Designing a nanobody against the twitching motility protein PilT

Target, bacterial PilT (possibly a single domain): MKLLLDTHAFLWWITGSEHLSEPARAAIADGANEVYFSAASGWELAIKASLGRVVLPDALEEFMSEQLATNGFDVLPIHLRHALGVRGLPDLHRDPFDRILIAQAIAEGMSLVSGDPRITQYRADVLW

Starting nanobody: EVQLVESGGGLVQAGGSLRLSCVASGIKLIDPPMAWYRQPPGNERDWVATILGSWTFYADSVKGRFTVSRDNAKNTLYLQMNSLEPEDTATYYCWDYEYDIWGQGTLVTVSS

The two are predicted to dock like this:
């Protein structure tokens, strides 16, 4: 399976949080699955850090690269087809980062790993 | 409603120490990213320290002097500040990534 992590699922995985569901943990841990981290989630993290008016920890980019490599996660860039695919999503909620993740999951045939009940209402394949 | 409340600020002499607390209410603090920021008088808010699970990160200006930690059982984020300098004078805020909220701030004044 190809898995796309939402931003919270990624953070909960790398911290070992109990918030990550048992099915999500098992799926991410399964070496037969390809696990992706979206550039959109990287952008969300960068924006939230910059709202504090401070450059992220010494090397956010370096920290992220280490975590992606250590966990064997691939980066999914944002392509134009992903961005335009947002237009076809029903107007169920307004978070632009969630909407681009949903569009990417649909376009790339990935299962979106998310515990947000609002995301499960889309036609995307959601694992939690 | 989710709230963060800082405490532990005050007046301290240069070279002294303070421990700030940030207590969350309306949520459980379970390993979300959290941070301390400070706003010196008349200046913009600056990043101080971040905690993410077991990882801690510090601004260069406070490395070796400040330690961020978290007690999930007490729903509290801490900032231990040692070897304080007058330049550390600021209102200190805690921030929570999950809810994108700030506390009200606690004033730290370091006298020469």
């Amino acid at each position: 399976m190809k898995l796309l992590l939402d931003t919270h699922a990624f953070l909960w995985w790398i911290t070992g949080s109990e918030h990550l569901s048992e099915p999500a943990r098992a799926a991410i841990a399964d070496g037969a699955n390809e696990v992706y981290f979206s550039a959109a989630s990287g952008w969300e993290l960068a924006i939230k850090a910059s709202l504090g008016r401070v450059v992220l920890p010494d090397a956010l980019e370096e920290f992220m690269s280490e975590q992606l490599a250590t966990n064997g996660f691939d980066v999914l860039p944002i392509h134009l087809r992903h961005a335009l695919g947002v237009r076809g999503l029903p107007d169920l909620h307004r978070d632009p980062f969630d909407r681009i993740l949903i569009a990417q999951a649909i376009a790339e045939g990935m299962s979106l790993v998310s515990g947000d009940p609002r995301i499960t209402q889309y036609r995307a394949d959601v694992l939690w | 409603e989710v709230q963060l409340v800082e405490s532990g600020g005050g007046l301290v002499q240069a070279g002294g120490s303070l421990r700030l607390s940030c207590v969350a209410s309306g949520i459980k603090l379970i390993d979300p990213p959290m941070a301390w920021y400070r706003q010196p008088p008349g200046n913009e808010r600056d990043w101080v320290a971040t905690i993410l699970g077991s990882w801690t990160f510090y601004a260069d200006s406070v490395k070796g002097r400040f330690t961020v930690s978290r007690d999930n059982a007490k729903n509290t984020l801490y900032l231990q500040m040692n070897s304080l300098e007058p330049e550390d004078t600021a209102t200190y805020y805690c921030w929570d990534y999950e809810y994108d909220i700030w506390g009200q701030g606690t004033l730290v004044t370091v006298s020469s």

The target site combines helical residues, including H8, L11, W12, I14, T15, K48 and F63, with loops spanning S17 to H19 and G52 to P57. Numbering runs sequentially along each chain, without an antibody scheme. All structures and outcomes here are computed rather than measured, so each verdict on binding is a prediction from a modelled interface. Each design is compared with its parent, the best design so far.

1. What does I30V/F57Y/Y97T do? Binder I30 touches target H19, and binder F57 meets target F63. Binder Y97 lies against target L11, L45 and K48 and hydrogen-bonds to E44. Prediction: The design ranks far lower and is dropped. The model cannot place it reliably. Losing the large Y97 ring is a plausible cause, though the mutations are not separated.

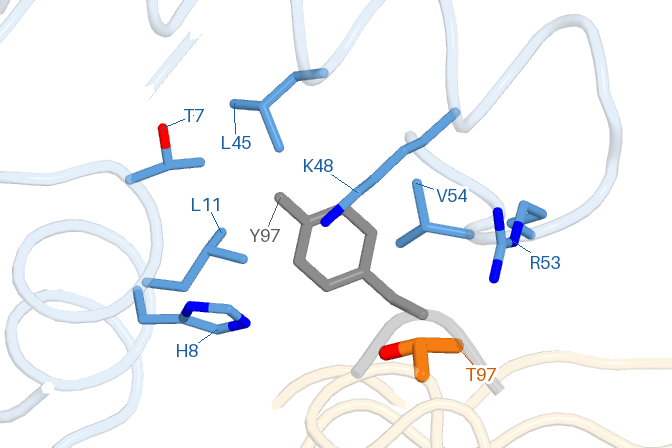
Binder Y97T, with the old side chain gray, the new one orange, and target T7, H8, L11, L45, K48, R53 and V54 blue. Only one of the repeated predictions is pictured each time, with dashes for its possible hydrogen bonds; the description keeps to bonds found in a majority of the models.

2. Does L29Q matter, at a CDR1 position with no lasting target contact? Prediction: The ranking hardly moves, and the parent stays. Q29 grazes target E18 and H19, binder D31 replaces I30 against target H19, and binder Y97 reaches target H8. These small exchanges may cancel out.

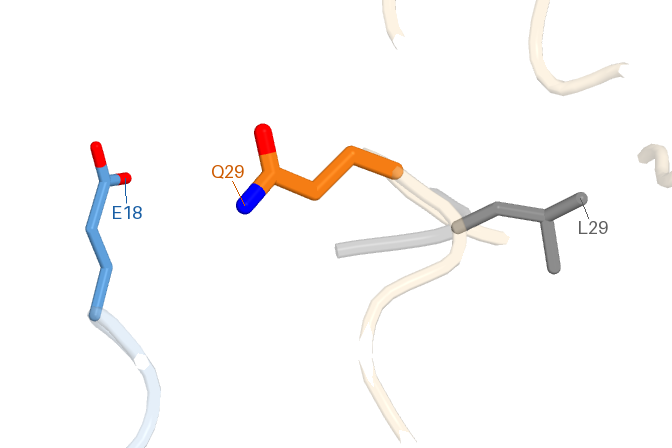
L29Q near target E18, with the old binder overlaid on the new pose.

3. What about D100E, which lengthens a CDR3 acid that just brushes target L51? Prediction: It comes out behind and is set aside. The charge is unchanged, and no dependable pose emerges to explain the loss.

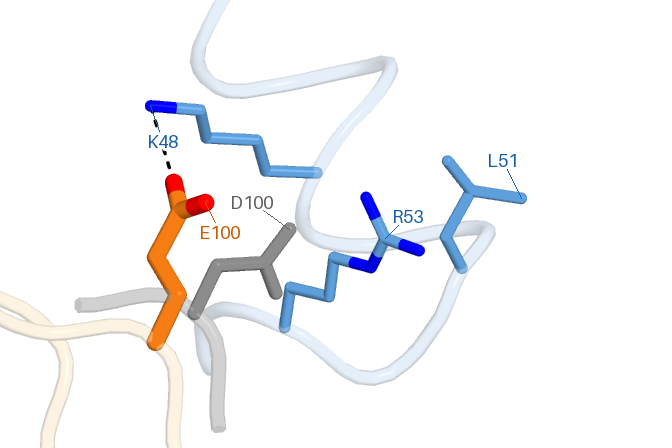
D100E beside target K48, L51 and R53.

4. How does P33D/W95E fare? P33 in CDR1 contacts target L11, while W95 in CDR3 rests against target K48. Prediction: The pair is predicted to be severely damaging and is discarded. No reliable pose remains. Although an acid could pair with lysine, replacing two nonpolar rings with charges probably costs more than it returns.

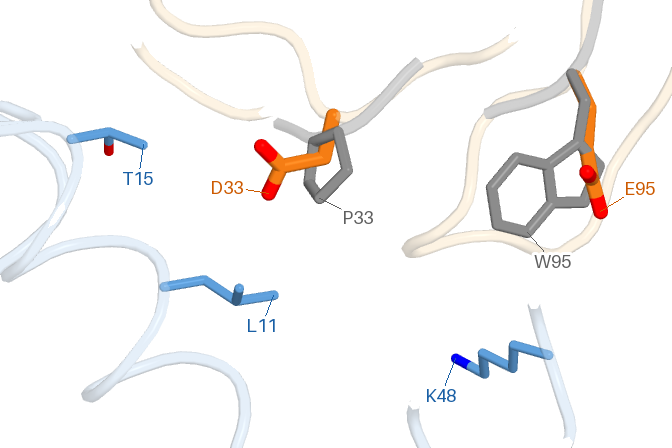
W95E and P33D overlaid on the parent's pose, with target L11, T15 and K48.

5. What happens with E98Y, where the CDR3 glutamate touches target H8? Prediction: The mutation is predicted to be tolerated, ranking about level, so the parent stays. Y98 keeps target H8 and adds W12, but binder I30 loses target H19, perhaps offsetting the gain.

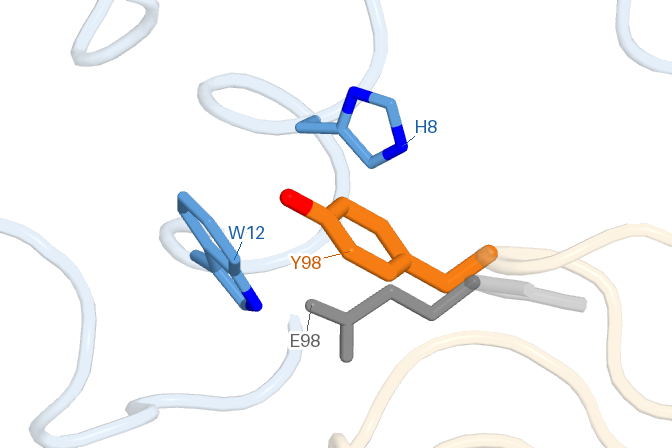
E98Y with target H8 and W12.

6. How does L29Q/F57W/E98Y compare? Binder L29 has no steady partner, F57 in CDR2 touches target F63, and binder E98 touches target H8. Prediction: It ranks higher and becomes the parent. In a shifted pose, W57 covers target V55, L56 and P57, binder Q29 hydrogen-bonds to the target E18 backbone, and binder Y98 meets target H8 and W12. Framework Y37 gains hydrogen bonds to the backbone of target G52 and R53, while binder I30 and W95 lose their earlier partners. Since the other mutations are neutral alone, F57W or the combination probably accounts for the gain.

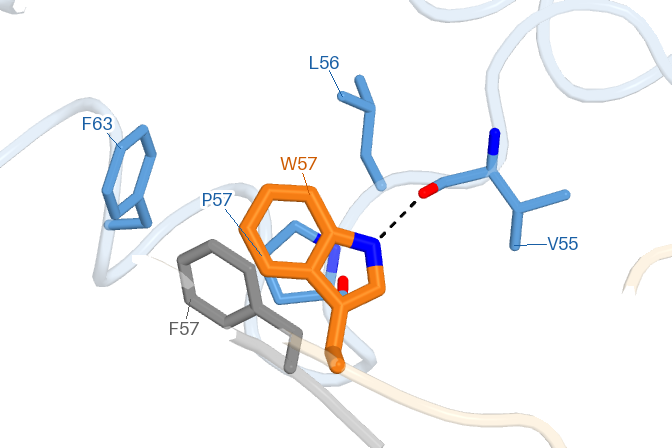
F57W with target V55, L56, P57 and F63.

7. What follows from D31N/P32V/Y98F? In CDR1, D31 grazes target S17 and P32 sits against target T15; binder Y98 contacts target H8 and W12. Prediction: The design falls far behind and is dropped. It has no trustworthy pose. Replacing the rigid proline may loosen CDR1, but no single mutation can be blamed.

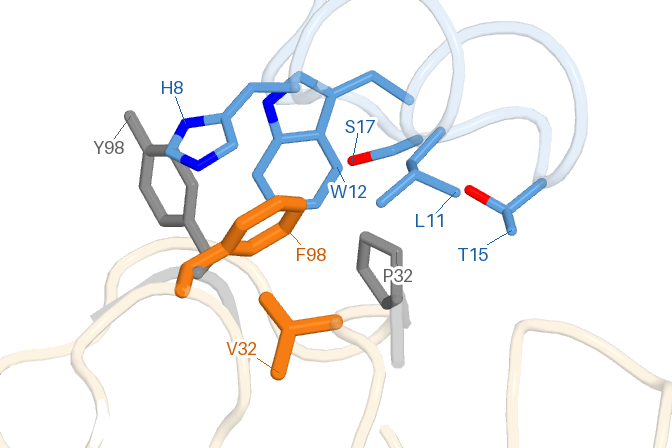
Y98F and P32V with target H8, L11, W12, T15 and S17.

8. And D31E/P32A/Y97V? Binder D31 and P32 adjoin target S17 and T15, respectively. Binder Y97 contacts target H8, L11, L45, K48 and V54 and hydrogen-bonds to E44. Prediction: This set is predicted to weaken binding, so the parent stays. The pose moves, and E31 hydrogen-bonds to target W12, but binder A32 has no steady partner and V97 meets only target A49. Binder Y37 and W95 lose target R53. The smaller side chains probably leave the site underfilled.

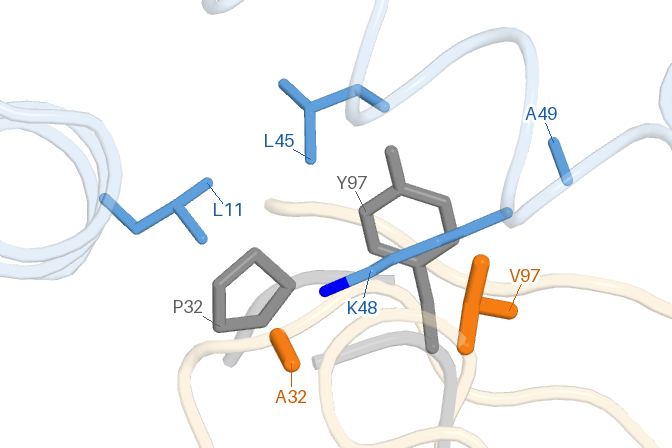
Y97V and P32A with target L11, L45, K48 and A49, the old binder overlaid on the new pose.

9. What is the effect of T50S, where the CDR2 threonine hydrogen-bonds to the backbone of target V55? Prediction: It ranks far lower and is rejected. The model finds no convincing placement. Serine keeps the hydroxyl, so threonine's methyl group may be needed to orient it or to fill space against the target loop.

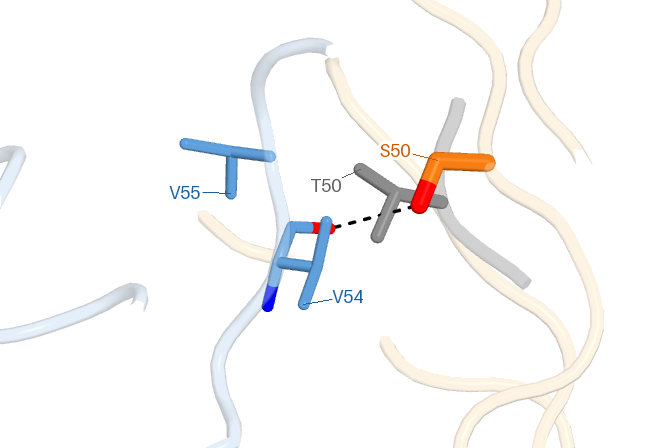
T50S beside target V54 and V55.

10. Where does D31E/P33V rank? These CDR1 residues lightly touch target S17 and L11, respectively. Prediction: It comes out ahead, and both mutations carry forward. E31 hydrogen-bonds to target W12 and H19, while binder V33 still only grazes target L11. The binder Q29 backbone bonds to target H19, and binder P32 and L52 gain target S17 and I14, respectively. Glutamate's longer reach is a likely explanation, though it is not isolated.

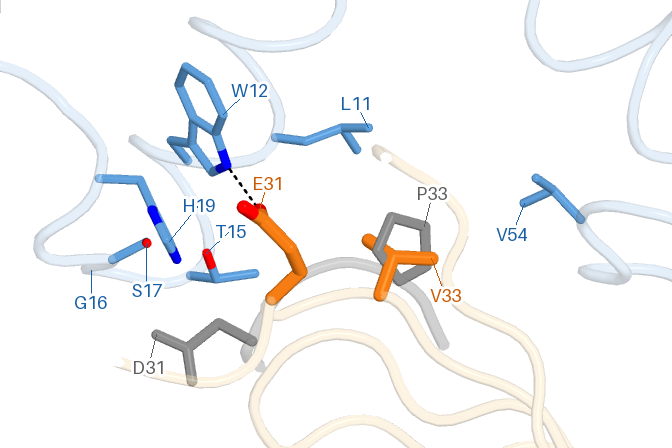
D31E and P33V with target L11, W12, T15, G16, S17, H19 and V54.

11. Does Y99R make a difference, when this CDR3 tyrosine has no steady target partner? Prediction: It is predicted to strengthen binding and joins the parent. R99 also makes no lasting contact. Framework W102 gains target R53, while binder Y37 loses its bond to that residue and binder L52 leaves target I14. These contacts do not clearly explain the gain.

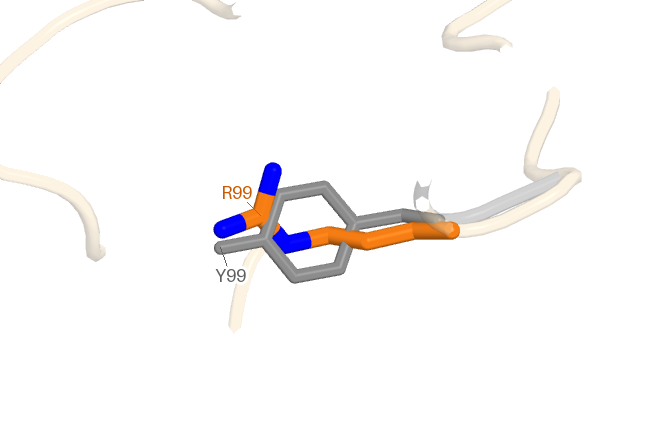
Y99R, with no target residue near enough to draw.

12. What does P32D/G53P/Y97N bring? Binder P32 touches target W12, T15 and S17; G53 in CDR2 brushes target T15; binder Y97 contacts target H8, L11, K48 and V55. Prediction: The design ranks far lower and is discarded. No reliable pose is found. Polar replacements for two well-packed rings could be responsible, as could proline's restriction of the CDR2 backbone.

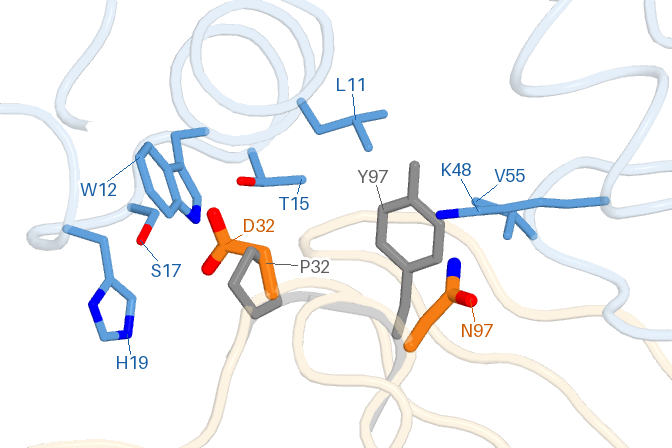
Y97N and P32D overlaid on the parent's pose, with target L11, W12, T15, S17, H19, K48 and V55.

13. How about I30L, which reshapes a CDR1 side chain in faint contact with target H19? Prediction: It comes out behind, so I30 stays. The L30 backbone hydrogen-bonds to target H19, which leaves the loss unexplained.

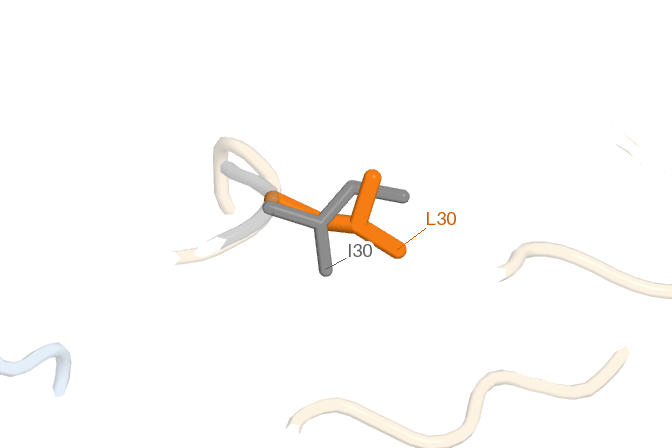
I30L, with no target residue near enough to draw.

14. What comes of Y98S, where the binder's ring lies against target H8 and W12? Prediction: Binding is predicted to weaken, and the parent stays. S98 only skims target H8. Binder L52 regains target I14, but binder T50 and W95 lose contacts along target V54 and V55. Serine is probably too small to span the two target rings.

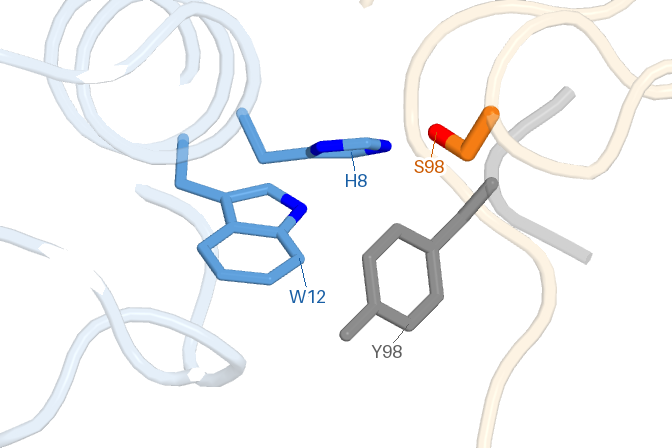
Y98S with target H8 and W12.

15. How does V33M/Y98I fare? Binder V33 grazes target L11 and V55, and binder Y98 contacts target H8 and W12. Prediction: The pair ranks lower and is dropped. In a shifted pose, both new residues touch target L11; I98 also meets target H8 and bonds through its backbone to target K48. However, it misses target W12, and binder Y37 and T50 lose their hydrogen bonds to target V54. Those losses may outweigh the gains.

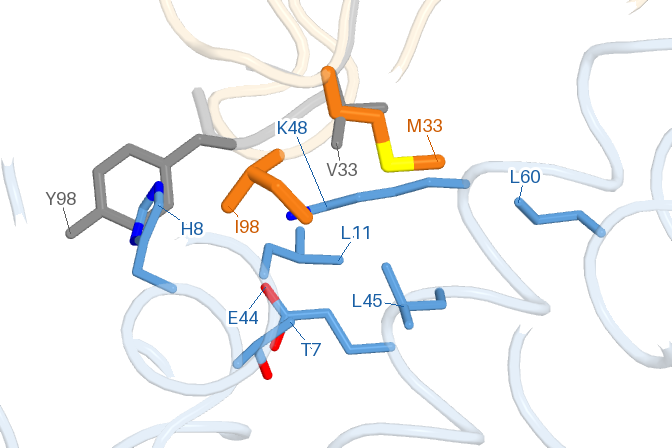
Y98I and V33M with target T7, H8, L11, E44, L45, K48 and L60, the old binder overlaid on the new pose.

16. What does Y98F do alone, removing the hydroxyl from the ring beside target H8 and W12? Prediction: It is predicted to be advantageous and is kept. F98 retains both partners and adds target L11. Binder I27 gains target H19, and binder L52 trades target F63 for I14. A less polar ring seems to suit this patch, suggesting that design 7 suffers from its CDR1 mutations, although its parent differs.

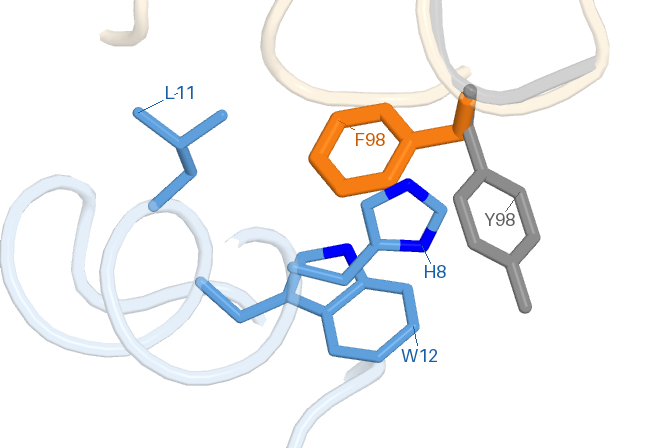
Y98F with target H8, L11 and W12.

17. What about Y97I, where the CDR3 ring contacts target H8, L11, K48 and V55? Prediction: It ranks far lower, so Y97 stays. The pose shifts, and I97 retains only target K48. CDR1 makes new contacts, but binder E31 loses its bond to target W12. Hydrophobicity alone appears unable to replace the ring's reach and flat shape.

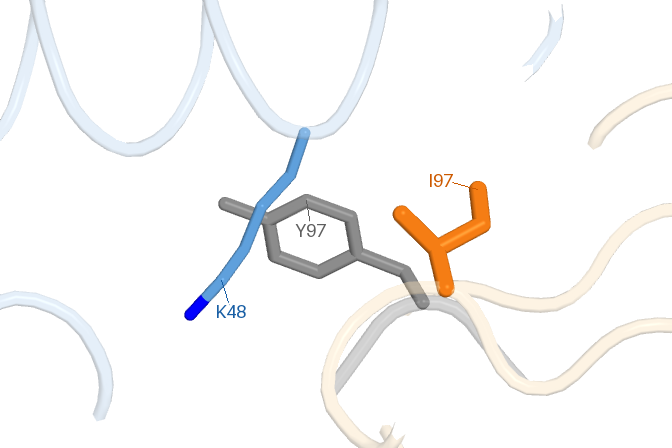
Y97I with target K48, the old binder overlaid on the new pose.

The best overall is design 16, carrying L29Q/D31E/P33V/F57W/E98F/Y99R. It ranks far higher than the start, with a confidently predicted interface.

Final nanobody: EVQLVESGGGLVQAGGSLRLSCVASGIKQIEPVMAWYRQPPGNERDWVATILGSWTWYADSVKGRFTVSRDNAKNTLYLQMNSLEPEDTATYYCWDYFRDIWGQGTLVTVSS

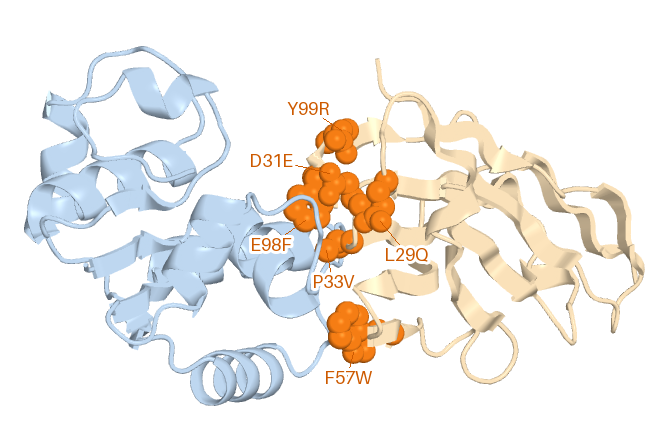
The final complex, with the target pale blue, the binder pale orange, and side chains that differ from the start as orange spheres.

Against this target, the predictions favor aromatic rings in CDR3: tyrosine at 97 against target H8, L11, K48 and V55, and phenylalanine at 98 against target H8, L11 and W12. In CDR1, they favor a glutamate at 31 that reaches target W12 and H19, with proline at 32, though neither position is tested alone.

Along the target's G52 to P57 loop, the favored design uses binder Y37 and T50 for hydrogen bonds to the backbone and W57 for broad nonpolar cover. Binder W95, W102 and the salt-bridging D100 surround target R53, while binder L52 and W55 cover the patch around target I14. Arginine at 99 is favored without a steady contact.

The predictions discourage small or nonaromatic residues at binder positions 97 and 98, and paired acids at 33 and 95. Even the conservative T50S, D100E and I30L rank lower, so chemical similarity is no guarantee that a mutation will be tolerated.